Biochemist: A single tryptophan sits among the helices of this site on a tetratricopeptide repeat protein from Bacteroidota.

The target is: MEKLDTIKELISRGETELAIKELDLFLQTSTEHLDQAYYLCGNAWRKQANWQQALNNYQRAMDINPESPAKNAYAMVMDILNFYNKDMYNQ

The starting minibinder, 86 residues long, is: SNLLDELVAAAKKGKKEAKKGIQAVADEFNDELDQELAEFMLFVVLVFLEKGKVTKKDAKVMKRIAKKVFSGDMLKIANELVDQLS

The predicted pose of the binder on its target:
């Protein structure tokens, strides 16, 4: 739990490459809090504008924990992507 | 509102300055600023940078997105950013 709080801070400061590396290690070595780790992976990839990786990781978080905050994050990414497809250029 | 004004000014200067401005807003609210709010602000600013403005139609859609996710002060901030770049 303390490690995930540290990684959350890395993401907040924009150190997303380091955060993803730390989360990969956490996912390989931990048996608990995997839903939160996947949610943070999603946040890190979202901040890099890698929408597919963000959605994939949010989905993994929700598969483990349907009450994950990844649900709201997933929905917002989908709404933003829909804006780019449907609304951005329909002036 | 002072920080929001600075973000708007930074957005008008370019993408690099806009990202710094979003980080400054995030830092001011505290280390618990919702990642979703920061990402929404970046979204709005990037649309502004690409098109030169946020149209009234864009603003309506953006506010609908914000309302699904945010409430209270965060929703107010999200809506105000949209209005200032609109």
């Amino acid at each position: 739990m303390e490690k995930l709080d540290t990684i959350k801070e890395l993401i907040s400061r924009g150190e997303t490459e380091l955060a993803i590396k730390e989360l990969d290690l956490f996912l390989q070595t931990s048996t608990e809090h995997l839903d939160q780790a996947y949610y943070l992976c999603g946040n890190a990839w979202r901040k890099q504008a890698n929408w597919q990786q963000a959605l994939n990781n949010y989905q993994r978080a929700m598969d483990i924990n349907p009450e994950s905050p990844a649900k709201n994050a997933y929905a917002m990414v989908m709404d933003i992507l829909n804006f780019y497809n449907k609304d951005m250029y329909n002036q | 509102s002072n920080l929001l004004d600075e973000l708007v000014a930074a957005a008008k200067k370019g993408k690099k300055e806009a990202k710094k401005g979003i980080q400054a807003v995030a830092d001011e609210f505290n280390d618990e600023l919702d990642q979703e709010l920061a990402e929404f602000m970046l979204f709005v600013v990037l649309v502004f940078l690409e098109k030169g403005k946020v149209t009234k139609k864009d603003a309506k859609v953006m506010k609908r997105i914000a309302k699904k996710v945010f409430s209270g002060d965060m929703l107010k901030i999200a809506n105000e950013l949209v209005d200032q770049l609109s």

Structural biologist: Every structure and outcome here is a prediction, with no measurement behind it. The binder meets the target mainly through its third and fourth helices. Each trial is compared with the reference, meaning the best design so far.

Biochemist: Should I expect V47A with V69E to leave binding intact, or change it?

Structural biologist: Change it, much for the worse in the prediction. Binder Val47 rests against target Phe83 and Tyr84, and binder Val69 against target Met76, while the variant has no reliable placement. Shrinking one nonpolar side chain or charging the other could each be responsible.

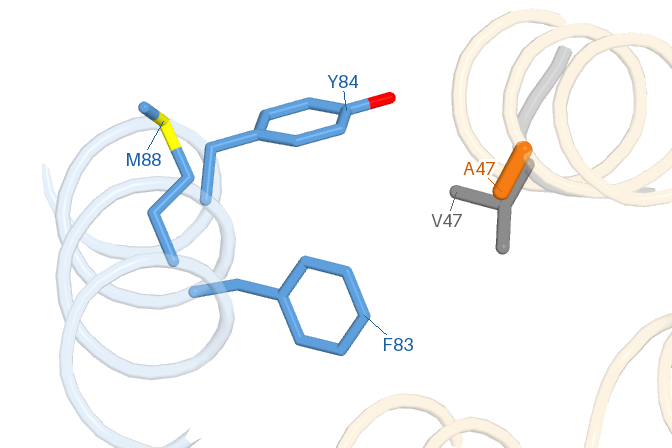
V47A beside target Phe83, Tyr84 and Met88, with the old side chain gray, the new one orange and target residues blue. In every panel, a dashed line is a polar contact in that particular model; the text goes by what most predictions agree on, which may be fewer bonds.

Biochemist: Can the variant with Q23F and D31A out-bind the reference?

Structural biologist: No, it is predicted to tie, so the reference stays. Binder Gln23 only grazes target Ser12, Arg13 and Lys47, and phenylalanine finds no lasting partner. The binder's new Ala31 brushes target Ser12, where aspartate has no stable contact. Both positions seem peripheral.

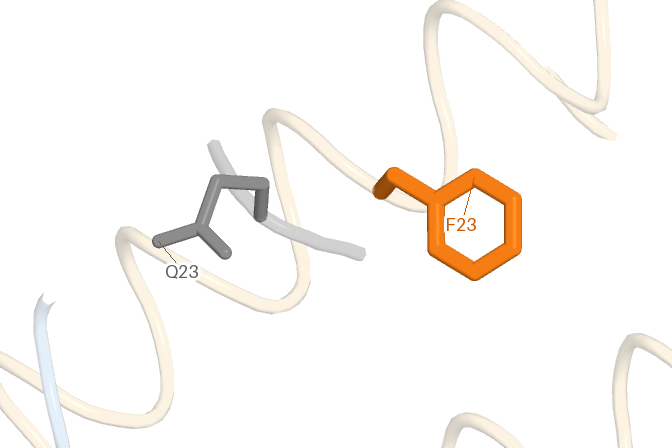
Q23F, with the old binder overlaid on the new pose and no target residue near enough to draw.

Biochemist: If the binder carried E39K and D58S, would binding get stronger?

Structural biologist: No, it is expected to weaken sharply. Binder Glu39 lies against target Arg46, Trp51 and Met76, and binder Asp58 against target Phe83. The variant docks uncertainly. Lysine beside arginine suggests repulsion, though the serine may contribute too.

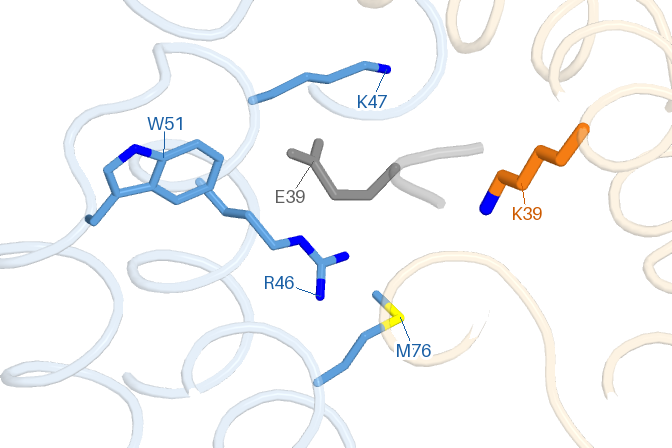
E39K overlaid on the earlier pose, with target Arg46, Lys47, Trp51 and Met76.

Biochemist: Would K57L with I65K preserve binding or alter it?

Structural biologist: Alter it, with a large predicted loss. Binder Lys57 has no regular partner, but Ile65 leans on target Asp79. Although a lysine might seem a good match for that aspartate, no convincing complex forms. Perhaps isoleucine's packing matters more than an added charge.

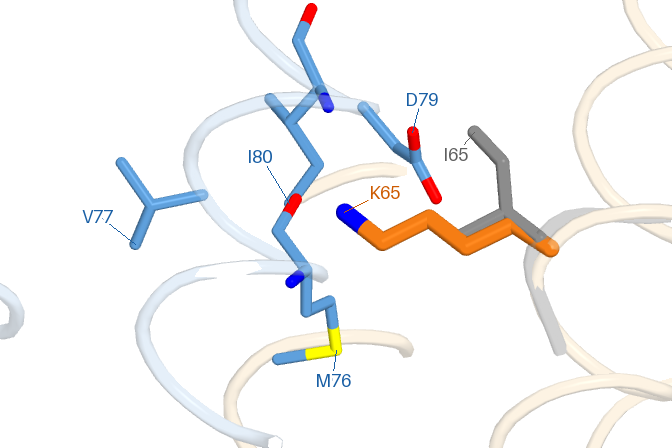
I65K overlaid on the earlier pose, with target Met76, Val77, Asp79 and Ile80.

Biochemist: Can F43L alone beat the reference?

Structural biologist: No, its computed binding falls far short. Binder Phe43 sits against target Ile80, Phe83 and Tyr84, and with leucine the placement becomes unreliable. Leucine is still hydrophobic, so I infer that this patch needs the size or flat face of the ring.

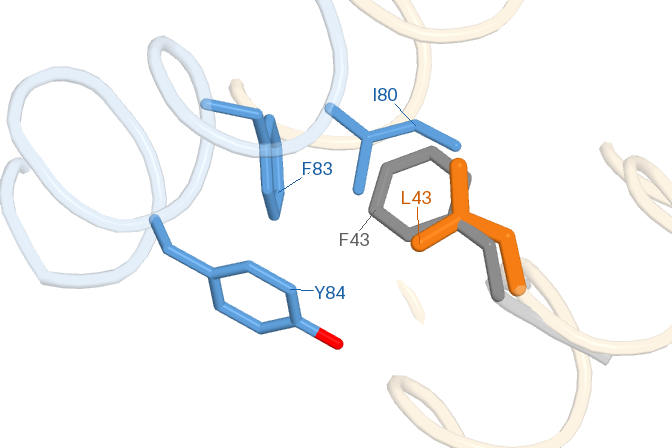
F43L overlaid on the earlier pose, with target Ile80, Phe83 and Tyr84.

Biochemist: With V47N and E50K, would the binder hold more tightly?

Structural biologist: Yes, predicted binding improves, and this becomes the reference. Binder Val47's packing against target Phe83 and Tyr84 dwindles to a light touch on Phe83. Binder Glu50 contacts target Met88 and hydrogen-bonds to Tyr89, whereas lysine just grazes target Gln91. Elsewhere, binder Asp34 gains a salt bridge to target Lys8, and binder Gln35 a hydrogen bond to target Ser12. Those may help, since the thinner local contacts don't explain the gain.

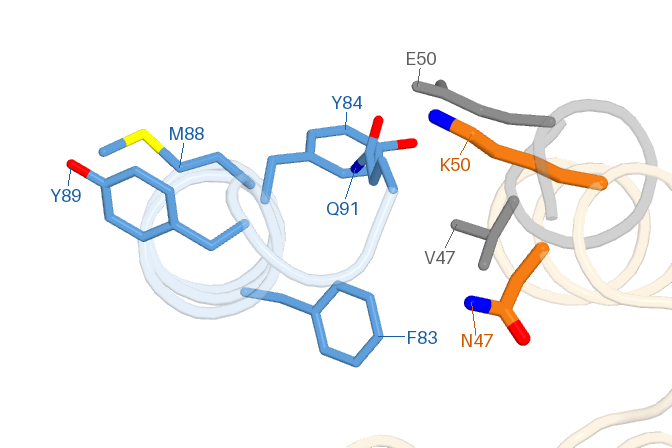
V47N and E50K, with target Phe83, Tyr84, Met88, Tyr89 and Gln91.

Biochemist: Should I expect D58E with K68N to change binding?

Structural biologist: Yes, it is modelled as far worse, with no dependable pose. Binder Asp58 touches target Phe83 near the like-charged Asp87, and binder Lys68 forms a salt bridge with target Asp79. Asparagine cannot supply that charge, and a longer acid might aggravate the repulsion.

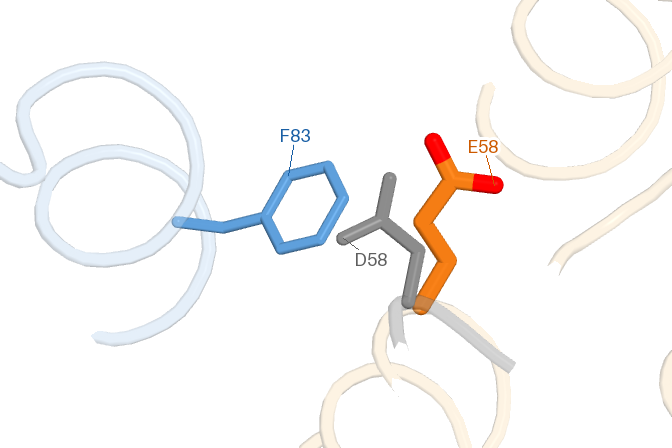
D58E beside target Phe83.

Biochemist: Can the V61W variant out-bind the reference?

Structural biologist: No, it falls far behind in the prediction. Binder Val61 nestles against target Phe83, and tryptophan leaves the docking uncertain. A compact side chain already reaches the target here, so the bulky indole probably lacks room.

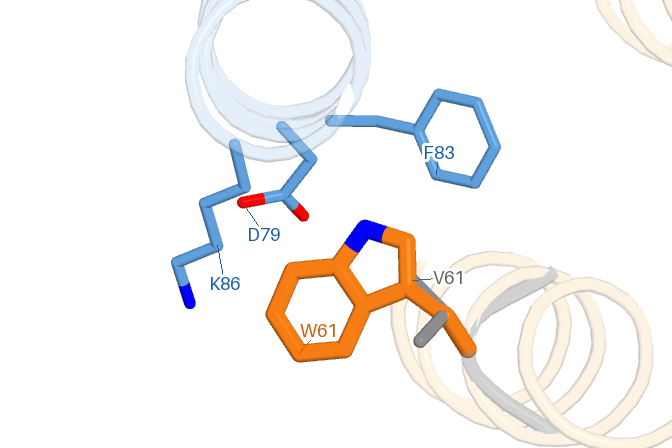
V61W overlaid on the earlier pose, with target Asp79, Phe83 and Lys86.

Biochemist: If the binder carried D34Q and Q35R, would binding strengthen?

Structural biologist: No, it is predicted to weaken greatly. Binder Asp34 pairs with target Lys8, while binder Gln35 has a hydrogen bond to target Ser12 and a backbone hydrogen bond with Arg46. The variant finds no clear position. Removing an acid and adding a base plausibly suits this positive patch poorly.

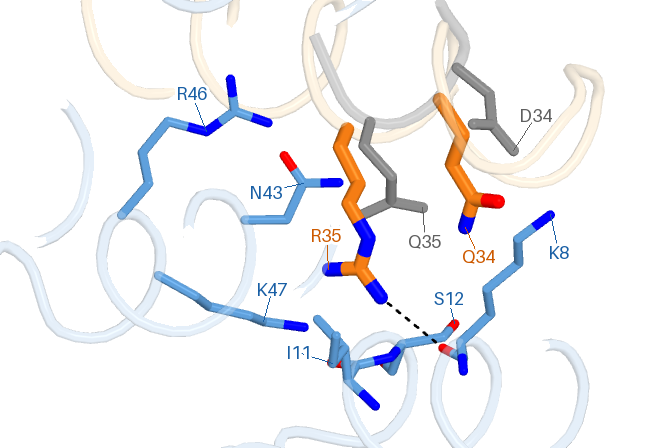
Q35R and D34Q, with target Lys8, Ser12, Arg46 and Lys47 among the residues drawn.

Biochemist: Does F43V leave binding intact, or change it?

Structural biologist: It makes computed binding much worse. The ring contacting target Ile80, Phe83 and Tyr84 is gone, and no trustworthy pose remains. Valine is smaller still than leucine, which supports the idea that a smaller aliphatic group cannot cover this surface.

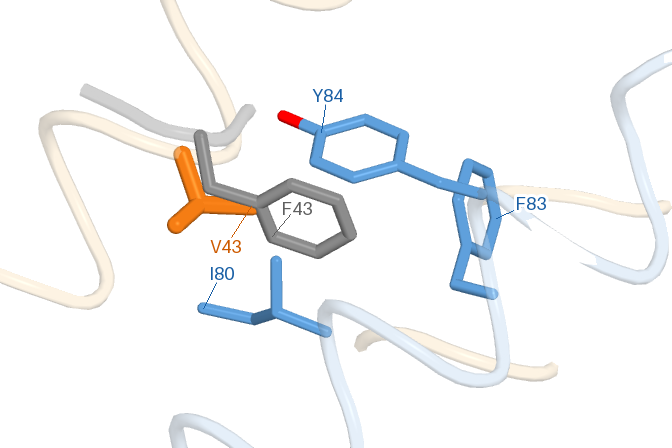
F43V overlaid on the earlier pose, with target Ile80, Phe83 and Tyr84.

Biochemist: Can Q35E with N47V outdo the reference?

Structural biologist: Yes, it is predicted to bind better, and both edits carry forward. Binder Glu35 trades glutamine's hydrogen bonds for salt bridges to target Arg46 and Lys47. The restored Val47 sits against target Phe83, which asparagine only skims, and binder Phe40 and Phe70 pick up contact with target Met76. Charge pairing and nonpolar packing may both help, but their shares can't be separated.

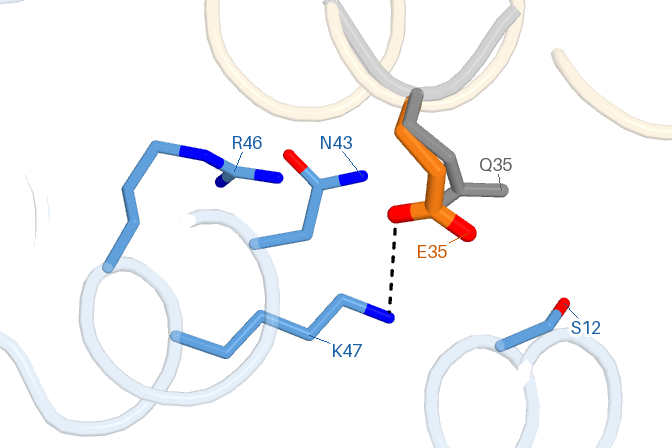
Q35E, with target Ser12, Asn43, Arg46 and Lys47.

Biochemist: Would F43L together with D58V make binding stronger?

Structural biologist: No, expected binding drops steeply, and the pose is unresolved. Binder Phe43 and Asp58 both meet target Phe83 in the reference. Valine removes a like charge near target Asp87, but that does not rescue the pair. Given its earlier showing alone, F43L could account for the loss.

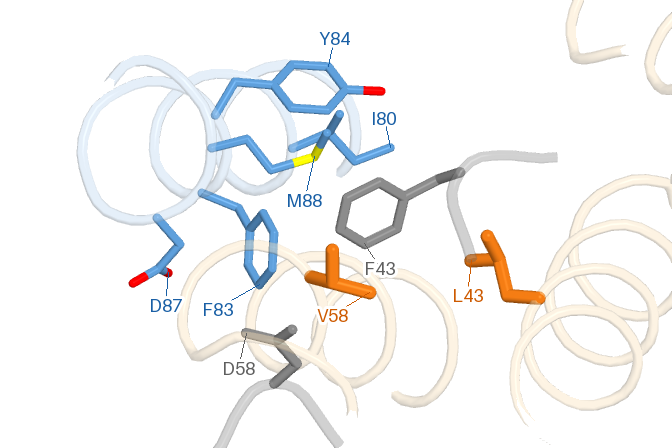
F43L and D58V overlaid on the earlier pose, with target Ile80, Phe83, Tyr84, Asp87 and Met88.

Biochemist: Should I expect K57A to leave binding intact?

Structural biologist: Yes, predicted binding is about the same, and the reference is unchanged. Neither lysine nor alanine keeps a contact with the target, so this side chain appears dispensable to the interface. That also hints that I65K is the costlier partner in its pairing with K57L.

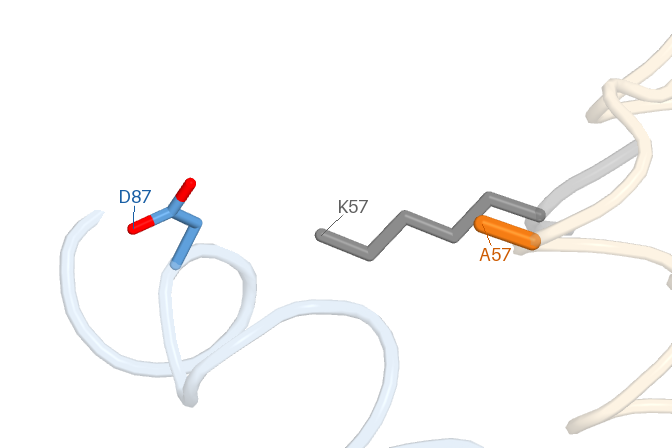
K57A, with target Asp87.

Biochemist: Can a variant with F40S and K68T bind better than the reference?

Structural biologist: No, it is computed to fall far short, without a settled placement. Binder Phe40 covers target Met76, and binder Lys68 pairs with target Asp79. Small polar side chains offer neither that nonpolar surface nor that charge, and either loss could matter.

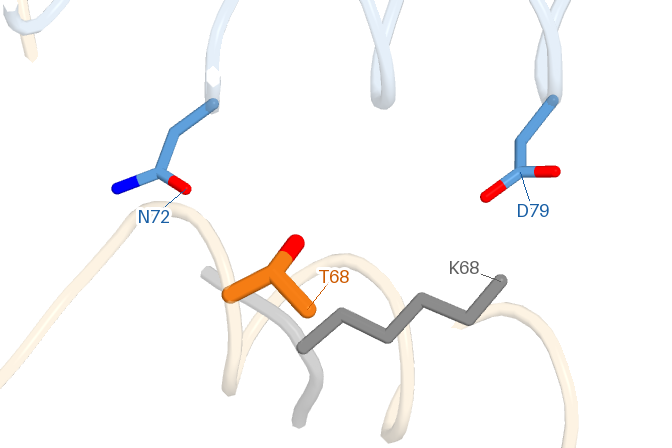
K68T, with target Asn72 and Asp79.

Biochemist: If the binder carried K50F, would it grip more strongly?

Structural biologist: No, modelled binding is far weaker. Binder Lys50 now lies along target Met88, and phenylalanine yields no credible complex. A ring beside methionine sounds reasonable, so the contacts don't explain this. The spot may prefer a flexible, polar side chain such as lysine or glutamate.

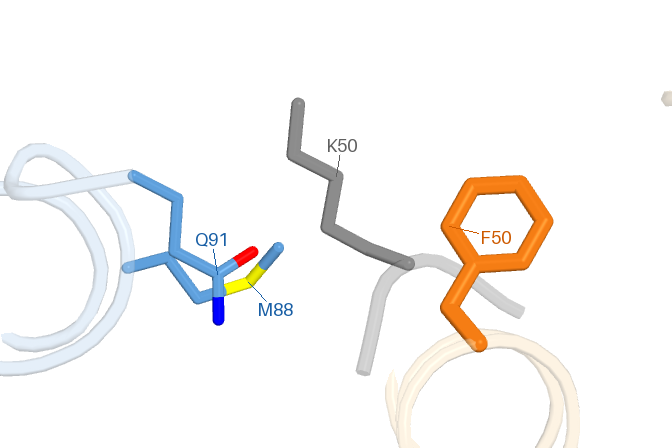
K50F overlaid on the earlier pose, with target Met88 and Gln91.

Biochemist: Would L33S with D58V leave binding as it is?

Structural biologist: No, the prediction is much worse, with uncertain docking. Binder Leu33 hardly reaches target Asn72, though it might support the binder's own fold. Binder Asp58 contacts target Phe83. Every variant replacing that aspartate fares badly, but always alongside another edit, so its importance is unproven.

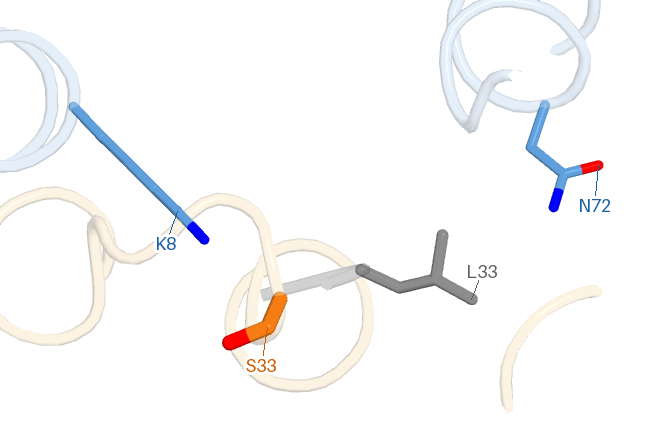
L33S overlaid on the earlier pose, with target Lys8 and Asn72.

Biochemist: Can the E36D variant out-bind the reference?

Structural biologist: Yes, by a large predicted margin, making it the new reference. Binder Glu36 hydrogen-bonds to target Tyr39 and touches Ala73 and Met76. Aspartate keeps the latter two and exchanges the tyrosine for a salt bridge with target Arg46, while binder Val69 loses contact with target Asn72. The shorter acid may fit more neatly beside the arginine. Glutamate makes that bridge in the starting design too, so the bridge alone may not explain the gain.

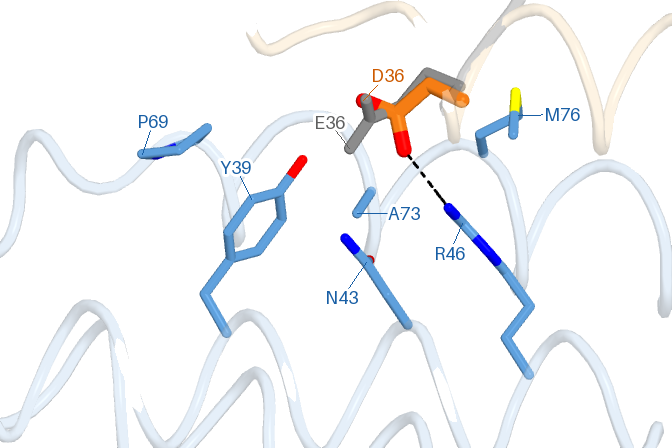
E36D, with target Tyr39, Asn43, Arg46, Pro69, Ala73 and Met76.

Biochemist: Would binding get stronger with E32R?

Structural biologist: No, it is expected to weaken greatly. Glu32, in a binder loop, makes a backbone hydrogen bond with target Tyr39 and rests on Pro69. Arginine holds no lasting contact, and the binder shifts. Its charge or length may unsettle this acidic stretch of the binder.

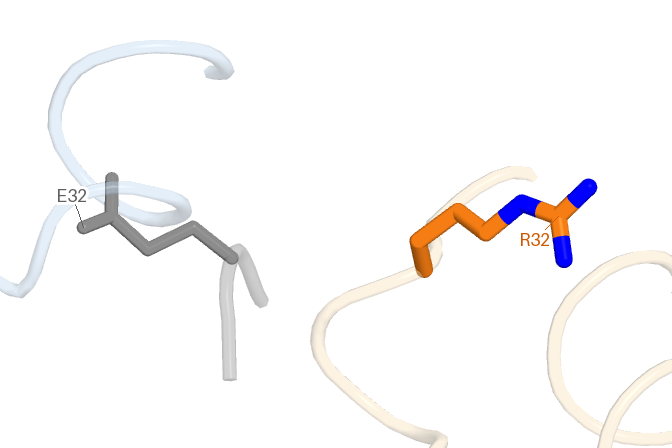
E32R, with the old binder overlaid on the new pose and no target residue near enough to draw.

Biochemist: Which design ranks highest overall?

Structural biologist: The one carrying Q35E, E36D and E50K, with valine back at position 47. Its interface is confidently modelled, and its predicted binding is far better than the starting design's.

Its sequence is: SNLLDELVAAAKKGKKEAKKGIQAVADEFNDELDEDLAEFMLFVVLVFLKKGKVTKKDAKVMKRIAKKVFSGDMLKIANELVDQLS

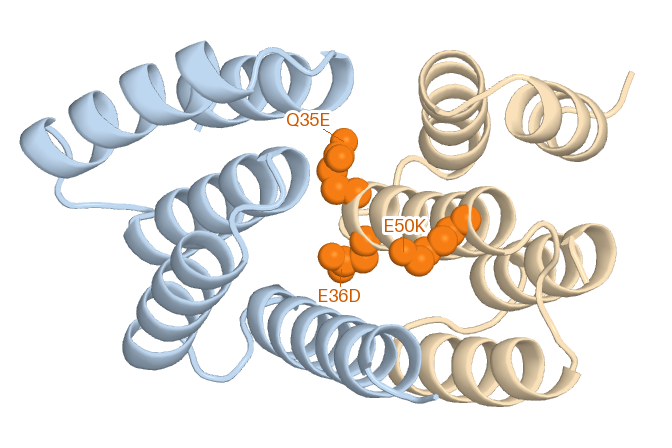
The final complex, with the target pale blue, the binder pale orange and side chains that differ from the start as orange spheres.

Biochemist: So what does this target want from a binder?

Structural biologist: The predictions favor acids facing target Arg46 and Lys47: binder Glu35, Glu39 and especially the short Asp36, with Glu32 in the neighboring loop. Along the target's nonpolar strip of Met76, Ile80, Phe83 and Tyr84, they favor an aromatic Phe43 on the binder and a compact Val61. Binder Val47, Ile65 and Val69 add packing, and Lys68 pairs with target Asp79, though their support comes from combined edits. Binder Lys50 lies against target Met88, and binder Lys51 pairs with target Asp87.

They disfavor positive charges in the binder's acidic stretch, smaller aliphatic side chains at position 43, and bulky rings at positions 50 and 61.